Engineer: The target is a ubiquitin-like protease domain protein from Cafeteria roenbergensis. The site combines an exposed strand with neighbouring helices and loops.

Target sequence: MAAASAASFPGATEHWFDYCGASVYQADVDLLRPGQWLNDIVITFAVDYVSHELAPDRTSWRFCHPPVSAIARFEDDPEDLRHSLFSLRLESRDVALFPVNDNPFGHVAGGTHWSLLVFRRRDPEGPRFLHFDSRAGSNAAVAKDLAGRLAKIVCPDRFSPVPVVEAACPQQNNSSDCGVFTVLVAEALGTGATDEAIAAIPGTAGAAHRRTLLARCEEMRRKTAAAKD

Starting minibinder: MRRESLDFEFEYNGRKIYVWVNFYFDEDDDEYLSTARVMVINDDGDNDFDEYMLFLSGLSPDEDEDDLIEKVIKQVEKRVLR

A model of the two together, with the target as the first chain:
Amino acid sequence: MAAASAASFPGATEHWFDYCGASVYQADVDLLRPGQWLNDIVITFAVDYVSHELAPDRTSWRFCHPPVSAIARFEDDPEDLRHSLFSLRLESRDVALFPVNDNPFGHVAGGTHWSLLVFRRRDPEGPRFLHFDSRAGSNAAVAKDLAGRLAKIVCPDRFSPVPVVEAACPQQNNSSDCGVFTVLVAEALGTGATDEAIAAIPGTAGAAHRRTLLARCEEMRRKTAAAKD
Amino acid sequence: MRRESLDFEFEYNGRKIYVWVNFYFDEDDDEYLSTARVMVINDDGDNDFDEYMLFLSGLSPDEDEDDLIEKVIKQVEKRVLR
Repeated sequence: MAAASAASFPGATEHWFDYCGASVYQADVDLLRPGQWLNDIVITFAVDYVSHELAPDRTSWRFCHPPVSAIARFEDDPEDLRHSLFSLRLESRDVALFPVNDNPFGHVAGGTHWSLLVFRRRDPEGPRFLHFDSRAGSNAAVAKDLAGRLAKIVCPDRFSPVPVVEAACPQQNNSSDCGVFTVLVAEALGTGATDEAIAAIPGTAGAAHRRTLLARCEEMRRKTAAAKD
Repeated sequence: MRRESLDFEFEYNGRKIYVWVNFYFDEDDDEYLSTARVMVINDDGDNDFDEYMLFLSGLSPDEDEDDLIEKVIKQVEKRVLR
């Protein structure tokens, strides 16, 4: 059996660490620099860090990875979709967070915009999806379609539609920070921010959050290096 | 004993595919999860590649390695190579 190591991948740079669902390389970390677009690897690490390090007591929450959203967007068979997502136990979560990318097909790399779709079972107005988009309107249609596909997964016994609300969200002040705001909003929610506090986050917050994410990558790199010694 | 990762390569229509699978467990019951990083080498003989990240279903790290590889290849083909 042939095996590929992280060091042997073409175009790969130095492997930094593995953390839950993410294998993180120097090329991924470089995307935290100003002006760079985050990829699904960095977003996966960022939401896993929130789930396991910042909000471990939120056992009724699920911080989903981008590829979970991708399955839901592109799997047309409802039974195959349910089967693929079964292990996440989305029907029992009070809150499930889904990073949204606007890529047009599941087998085509590359989208242009990230946002966050949040299912909230115990919202004061009843179960609903909230969509946080730091470039308002940009992913509204994609998020609505995704929510429609997820509705039977998160609420299998519900016969009426699950509403989808475009939530007040900080508006990015450049073309590159959408992934940063996606994970910043997920972190804010996970650590207890109200919807009002999230709406008040300034559009300039991306730079500071990039530095925070980089510091977390450096932390995991140090822990990985120490464990190997 | 549980695997924490699995990596391999295969060919599909003359293209080389590299796969790295991470296995991890949620602390809840039946909560182990699997993701893969996939690199598809472009056919022009240069270093260009496309990267994908996949959420994998139906895998246990306790399964035989050959069975795991077969299941992962099927999911990569379905999600990325078609």

Analyst: Every structure and outcome here comes from computational prediction, with no binding measurements behind it.

Engineer: All swaps are in the binder. What happens with proline in place of Arg37, tyrosine in place of Phe55 and threonine in place of Ile69?

Analyst: Predicted binding is much weaker, with no reliable placement. In strand 3, Arg37 hydrogen-bonds to the target's Ser23 backbone and pairs with its Asp28. Proline can do neither and distorts strands, making it a suspect, but Phe55's hydrophobic packing may suffer too. The start remains the working design.

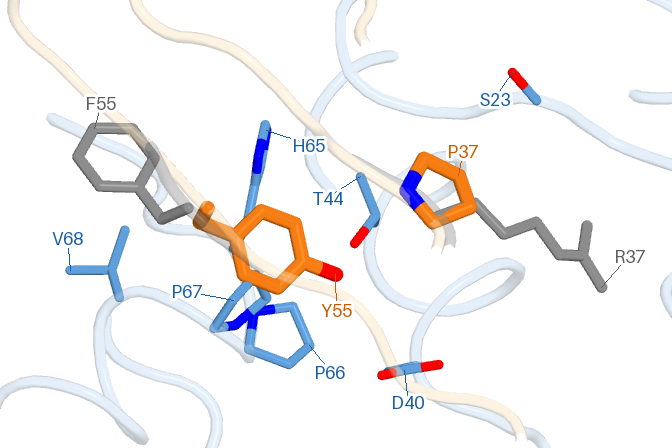
Tyr55 and Pro37 overlaid on the earlier pose near target Ser23 and Pro67, with old side chains gray, new ones orange and target residues blue. Dashes in these pictures mark polar contacts in a single prediction; the description keeps to bonds found in a majority of the models.

Engineer: And serine in place of Asp30, with glycine in place of Tyr52?

Analyst: The predicted effect is strongly negative, and the pose becomes uncertain. Asp30 has no steady partner, while Tyr52 rests against target Ala109. Glycine removes that ring and may loosen strand 4.

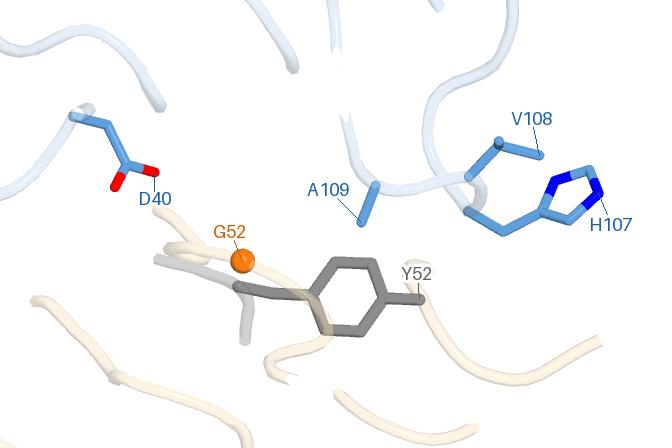
Glycine in place of Tyr52, overlaid on the earlier pose near target Ala109.

Engineer: What about aspartate in place of Phe49, glycine in place of Glu65 and asparagine in place of Arg79?

Analyst: The modelled interaction gets much weaker, leaving no dependable pose. Phe49 normally meets target Gly11, and Arg79 reaches from the helix to target Ile71 and Glu75. Glu65 makes no lasting contact, though glycine could destabilize the helix. Any of these could matter.

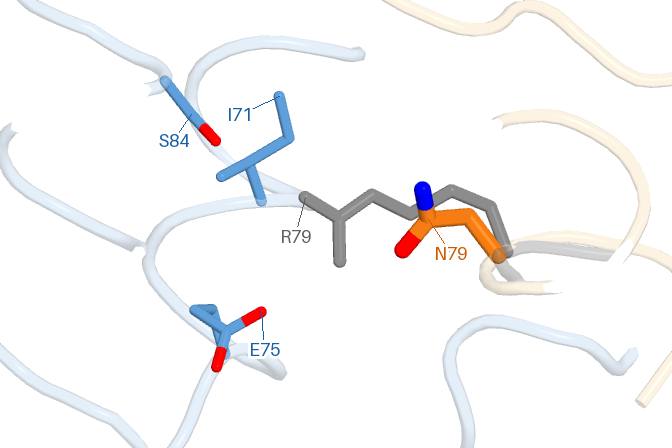
Asparagine in place of Arg79, overlaid on the earlier pose near target Ile71 and Glu75.

Engineer: Glutamate in place of Asp46?

Analyst: That is predicted to boost binding. This loop position has no steady contact as aspartate, but glutamate lies against target Pro10, probably thanks to its extra methylene. Elsewhere, binder Ser57 gains a hydrogen bond to target Ser87, and binder Lys78 a salt bridge to target Asp80. This becomes the working design.

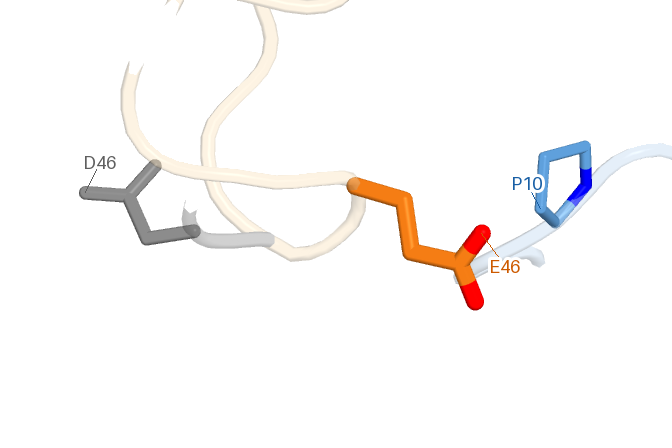
Glutamate in place of Asp46 near target Pro10, with the old binder overlaid on the new pose.

Engineer: How about leucine in place of Phe10 and arginine in place of Lys78?

Analyst: Predicted binding is far weaker. Arg78 keeps the salt bridges to target Glu75 and Asp80, and position 10 loses only a glancing contact with target Met1. However, the binder shifts, losing contacts with target Pro10, Gly21 and Arg93. Which swap moves it is unclear.

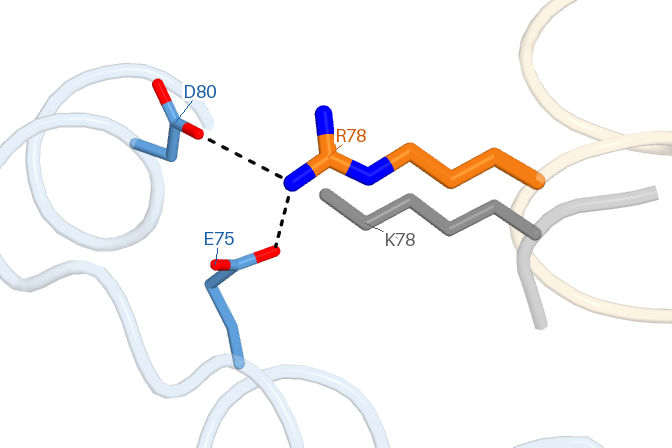
Arginine in place of Lys78, beside target Glu75 and Asp80.

Engineer: Phenylalanine in place of Ile69?

Analyst: The predicted effect is strongly negative. Neither side chain steadily touches the target, yet bonds to its His52, Glu75 and Ser87 disappear elsewhere. The bulkier ring may disturb how the binder's helix sits.

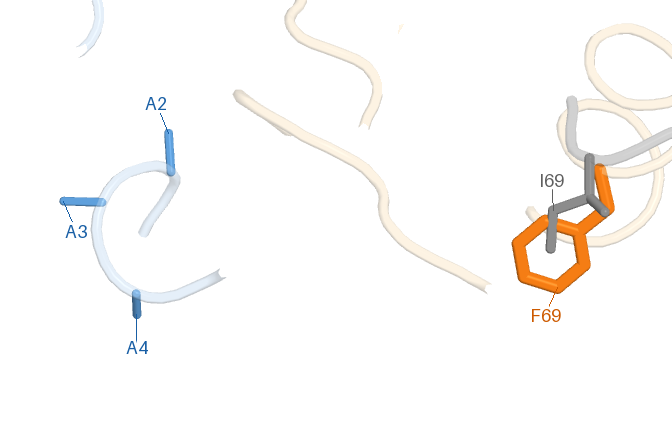
Phenylalanine in place of Ile69, with target Ala2, Ala3 and Ala4.

Engineer: What does serine in place of Arg79 do?

Analyst: It is predicted to diminish binding greatly, and no clear pose emerges. Serine is probably too short to cover target Ile71 or reach Glu75, arginine's salt-bridge partner.

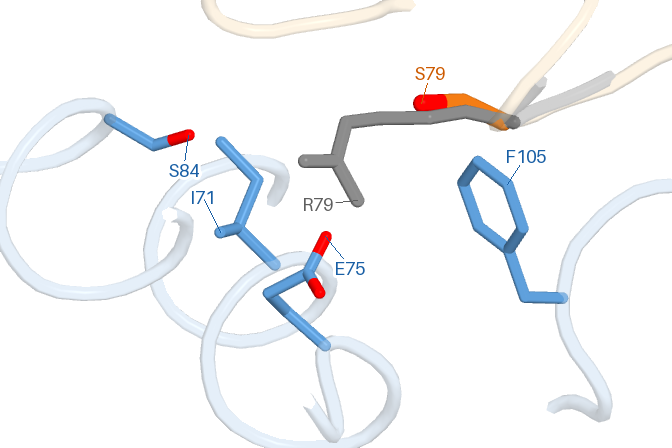
Serine in place of Arg79, overlaid on the earlier pose near target Ile71 and Glu75.

Engineer: And leucine in place of Arg37?

Analyst: The modelled interaction gets far weaker, with the placement uncertain. Leucine might still suit target Ile41, but it cannot bond to the target's Ser23 backbone or Asp28. Arginine's polar tip therefore seems important.

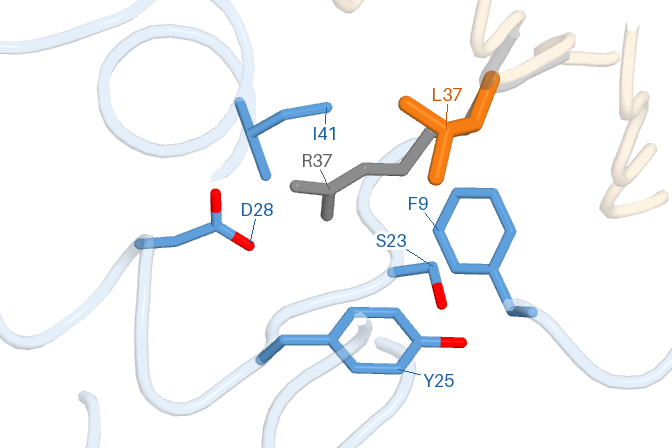
Leucine in place of Arg37, overlaid on the earlier pose near target Ser23, Asp28 and Ile41.

Engineer: Take serine in place of Asp26, leucine in place of Glu46 and histidine in place of Phe49.

Analyst: Predicted binding is much weaker, without a trustworthy pose. Serine cannot replace Asp26's salt bridge from strand 2 to target Arg62. The other swaps alter residues touching target Pro10 and, faintly, Gly11, so the blame may be shared.

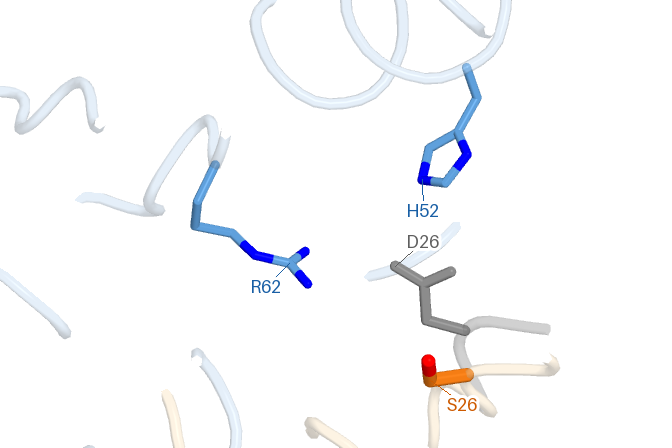
Serine in place of Asp26, overlaid on the earlier pose near target His52 and Arg62.

Engineer: Valine in place of Gly58, with alanine in place of Val80?

Analyst: The predicted effect is negative. Loop position 58 stops brushing target Phe86 and Ser87, while position 80 still grazes target His107. Elsewhere, lost bonds to target Ser87 and Glu75 may outweigh a new one to its Asp40.

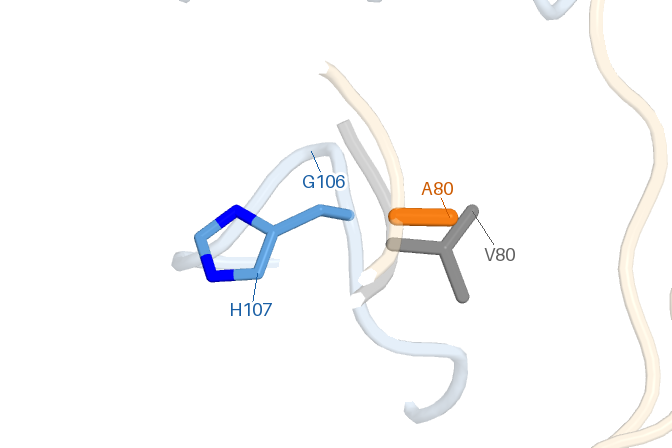
Alanine in place of Val80, near target Gly106 and His107.

Engineer: How does tyrosine in place of Met53 fare?

Analyst: It is predicted to diminish binding. This strand 4 residue keeps its packing against target Asp40, Ile41, Thr44 and Pro67 and adds a hydrogen bond to the target's Gly21 backbone. Those contacts don't explain the decline, though bonds lost elsewhere to target His52, Glu75 and Ser87 might.

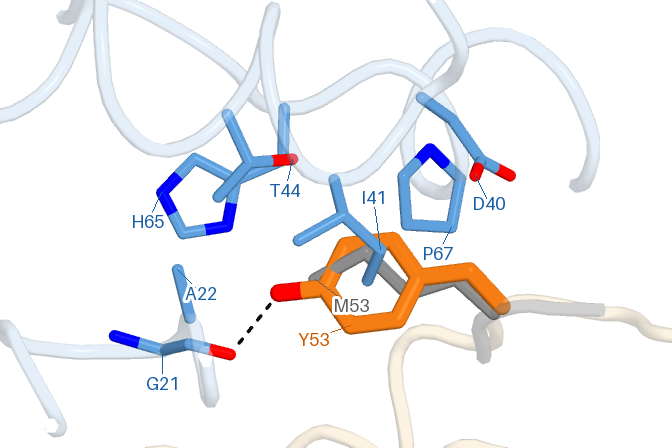
Tyrosine in place of Met53, among target Gly21, Ile41, Thr44 and Pro67.

Engineer: Leucine in place of Phe49 and alanine in place of Arg79?

Analyst: The modelled interaction gets much weaker, and the pose is unresolved. Phe49 only skims target Gly11, so losing Arg79's reach to target Ile71 and Glu75 is the likelier cause, as with serine.

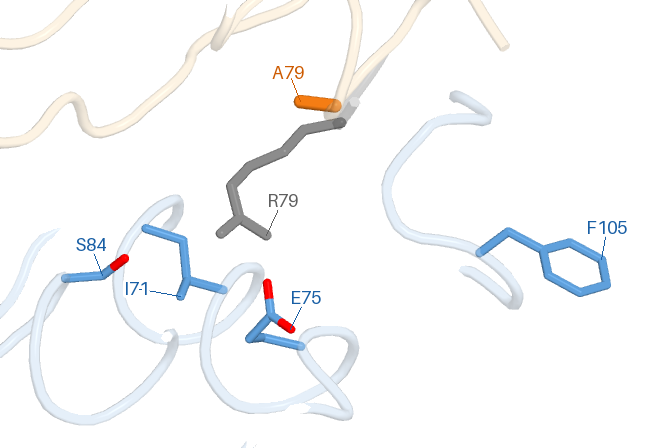
Alanine in place of Arg79, near target Ile71 and Glu75.

Engineer: What of leucine in place of Thr35, histidine in place of Arg37 and leucine in place of Met39?

Analyst: Predicted binding is far weaker, with no convincing placement. Thr35 and Arg37 hydrogen-bond to the target backbone at Gly21 and Ser23, while Met39 grazes its Pro10. This mutant plausibly breaks strand 3's polar attachment, including the salt bridge to target Asp28.

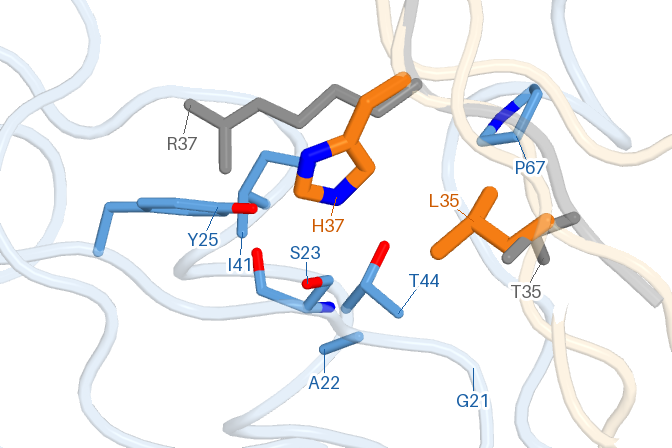
The swaps to His37 and Leu35, overlaid on the earlier pose near target Gly21 and Ser23.

Engineer: Alanine in place of Trp20, methionine in place of Tyr52 and tyrosine in place of Phe55?

Analyst: Together they are predicted to diminish binding. Position 20 trades faint contacts for packing against target Phe9, and position 52 stays marginal. Tyr55 keeps most of its hydrophobic neighbours, loses target Leu85 and hydrogen-bonds to target Ser87, which binder Ser57 releases. No single cause stands out.

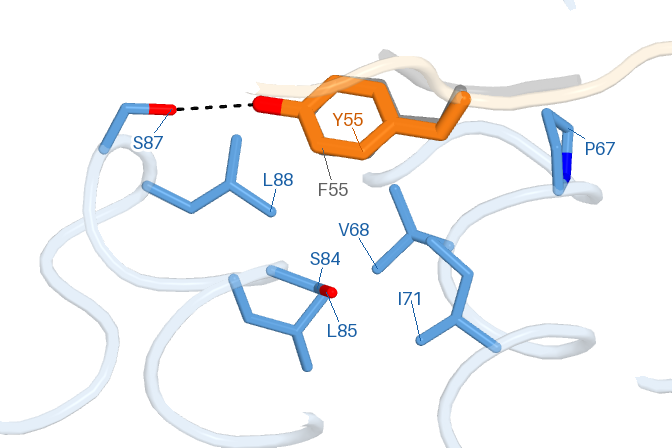
Tyrosine in place of Phe55, among target Pro67, Ile71, Ser87 and Leu88.

Engineer: And phenylalanine in place of Leu33, with tryptophan in place of Arg79?

Analyst: The modelled interaction gets stronger. Leu33 touches target Ser87, and Phe33 adds its Arg62 and Leu88. Trp79 gives up the salt bridge but lies across target Ile71, Phe74 and Glu75, suggesting that reach and packing matter more here than charge. Both swaps join Glu46 in the working design.

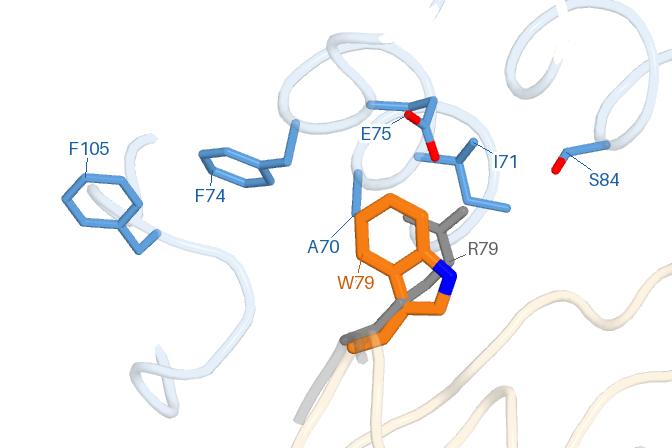
Tryptophan in place of Arg79, beside target Ile71, Phe74 and Glu75.

Engineer: Phenylalanine in place of Trp20 and asparagine in place of Asp29?

Analyst: Predicted binding is weaker. The smaller ring leaves target Ala6 and Phe9 and only brushes its Tyr25. Neutral Asn29, in a loop, hydrogen-bonds to target Arg89 and Arg93 but forfeits salt bridges to its Arg62 and Arg93. Binder Phe33 also loses its earlier packing. Either swap could be responsible.

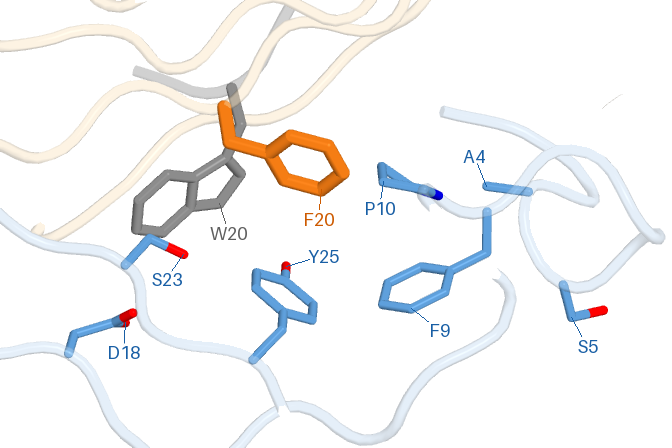
Phenylalanine in place of Trp20, near target Phe9 and Tyr25.

Engineer: What about asparagine in place of Thr35, and phenylalanine in place of both Met39 and Met53?

Analyst: The predicted effect is positive. Asn35 keeps the hydrogen bond to the target's Gly21 backbone and adds one to its His65. Phe39 still meets target Phe9, and Phe53 retains target Asp40, Ile41, Thr44 and Pro67. Rigid rings may fit more snugly than methionine, though no swap is isolated. All three enter the working design.

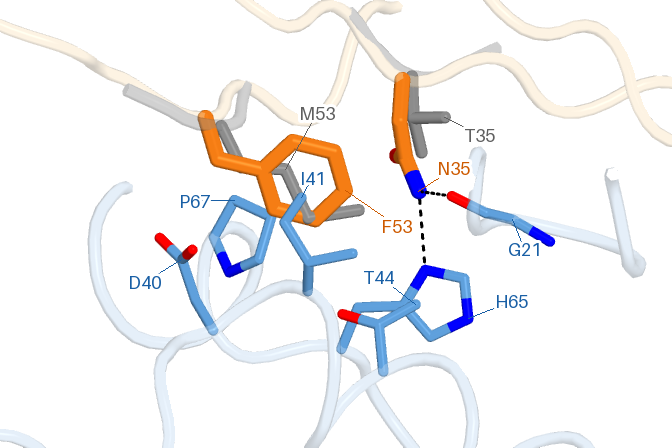
The swaps to Phe53 and Asn35, near target Gly21, Thr44, His65 and Pro67.

Engineer: Leucine in place of Phe33?

Analyst: Predicted binding is essentially unchanged. Leucine keeps target Ser87 and Leu88 while losing its Arg62. The ring seems dispensable, which points to Trp79 as the source of their joint gain. The working design keeps Phe33.

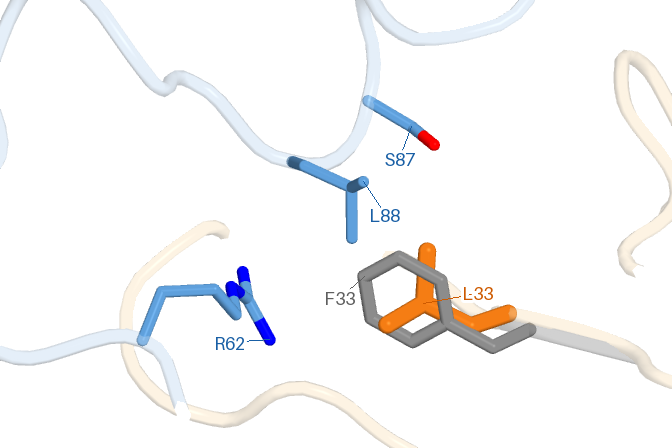
Leucine in place of Phe33, beside target Arg62, Ser87 and Leu88.

Engineer: Which design comes out best overall?

Analyst: The one carrying Phe33, Asn35, Phe39, Glu46, Phe53 and Trp79. Its predicted binding is much stronger than the start's, and its interface is modelled with confidence.

Final sequence: MRRESLDFEFEYNGRKIYVWVNFYFDEDDDEYFSNARVFVINDDGENDFDEYFLFLSGLSPDEDEDDLIEKVIKQVEKWVLR

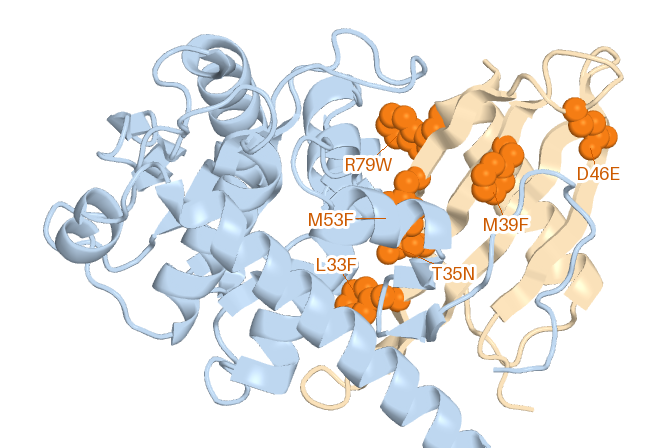
The final complex, with the target pale blue, the binder pale orange and side chains changed from the start as orange spheres.

Engineer: So what does this target want from a binder?

Analyst: The predictions favor a sheet combining polar anchors with aromatic packing. Binder positions 35 and 37 suit hydrogen-bond donors facing the target backbone, with Arg37 also pairing with target Asp28. Acids at 26 and 29 complement the target's arginines, and glutamate at 46 reaches its Pro10.

Binder Trp20 and Phe39 cover target Phe9, while Phe53 and Phe55 sit on the target's helices around Pro67. Binder position 79 favors a large side chain such as tryptophan, and 33 accepts leucine or phenylalanine.

The predictions argue against short residues at 79, replacing Arg37, tyrosine at 53, and phenylalanine at 69, even though that position makes no steady contact with the target.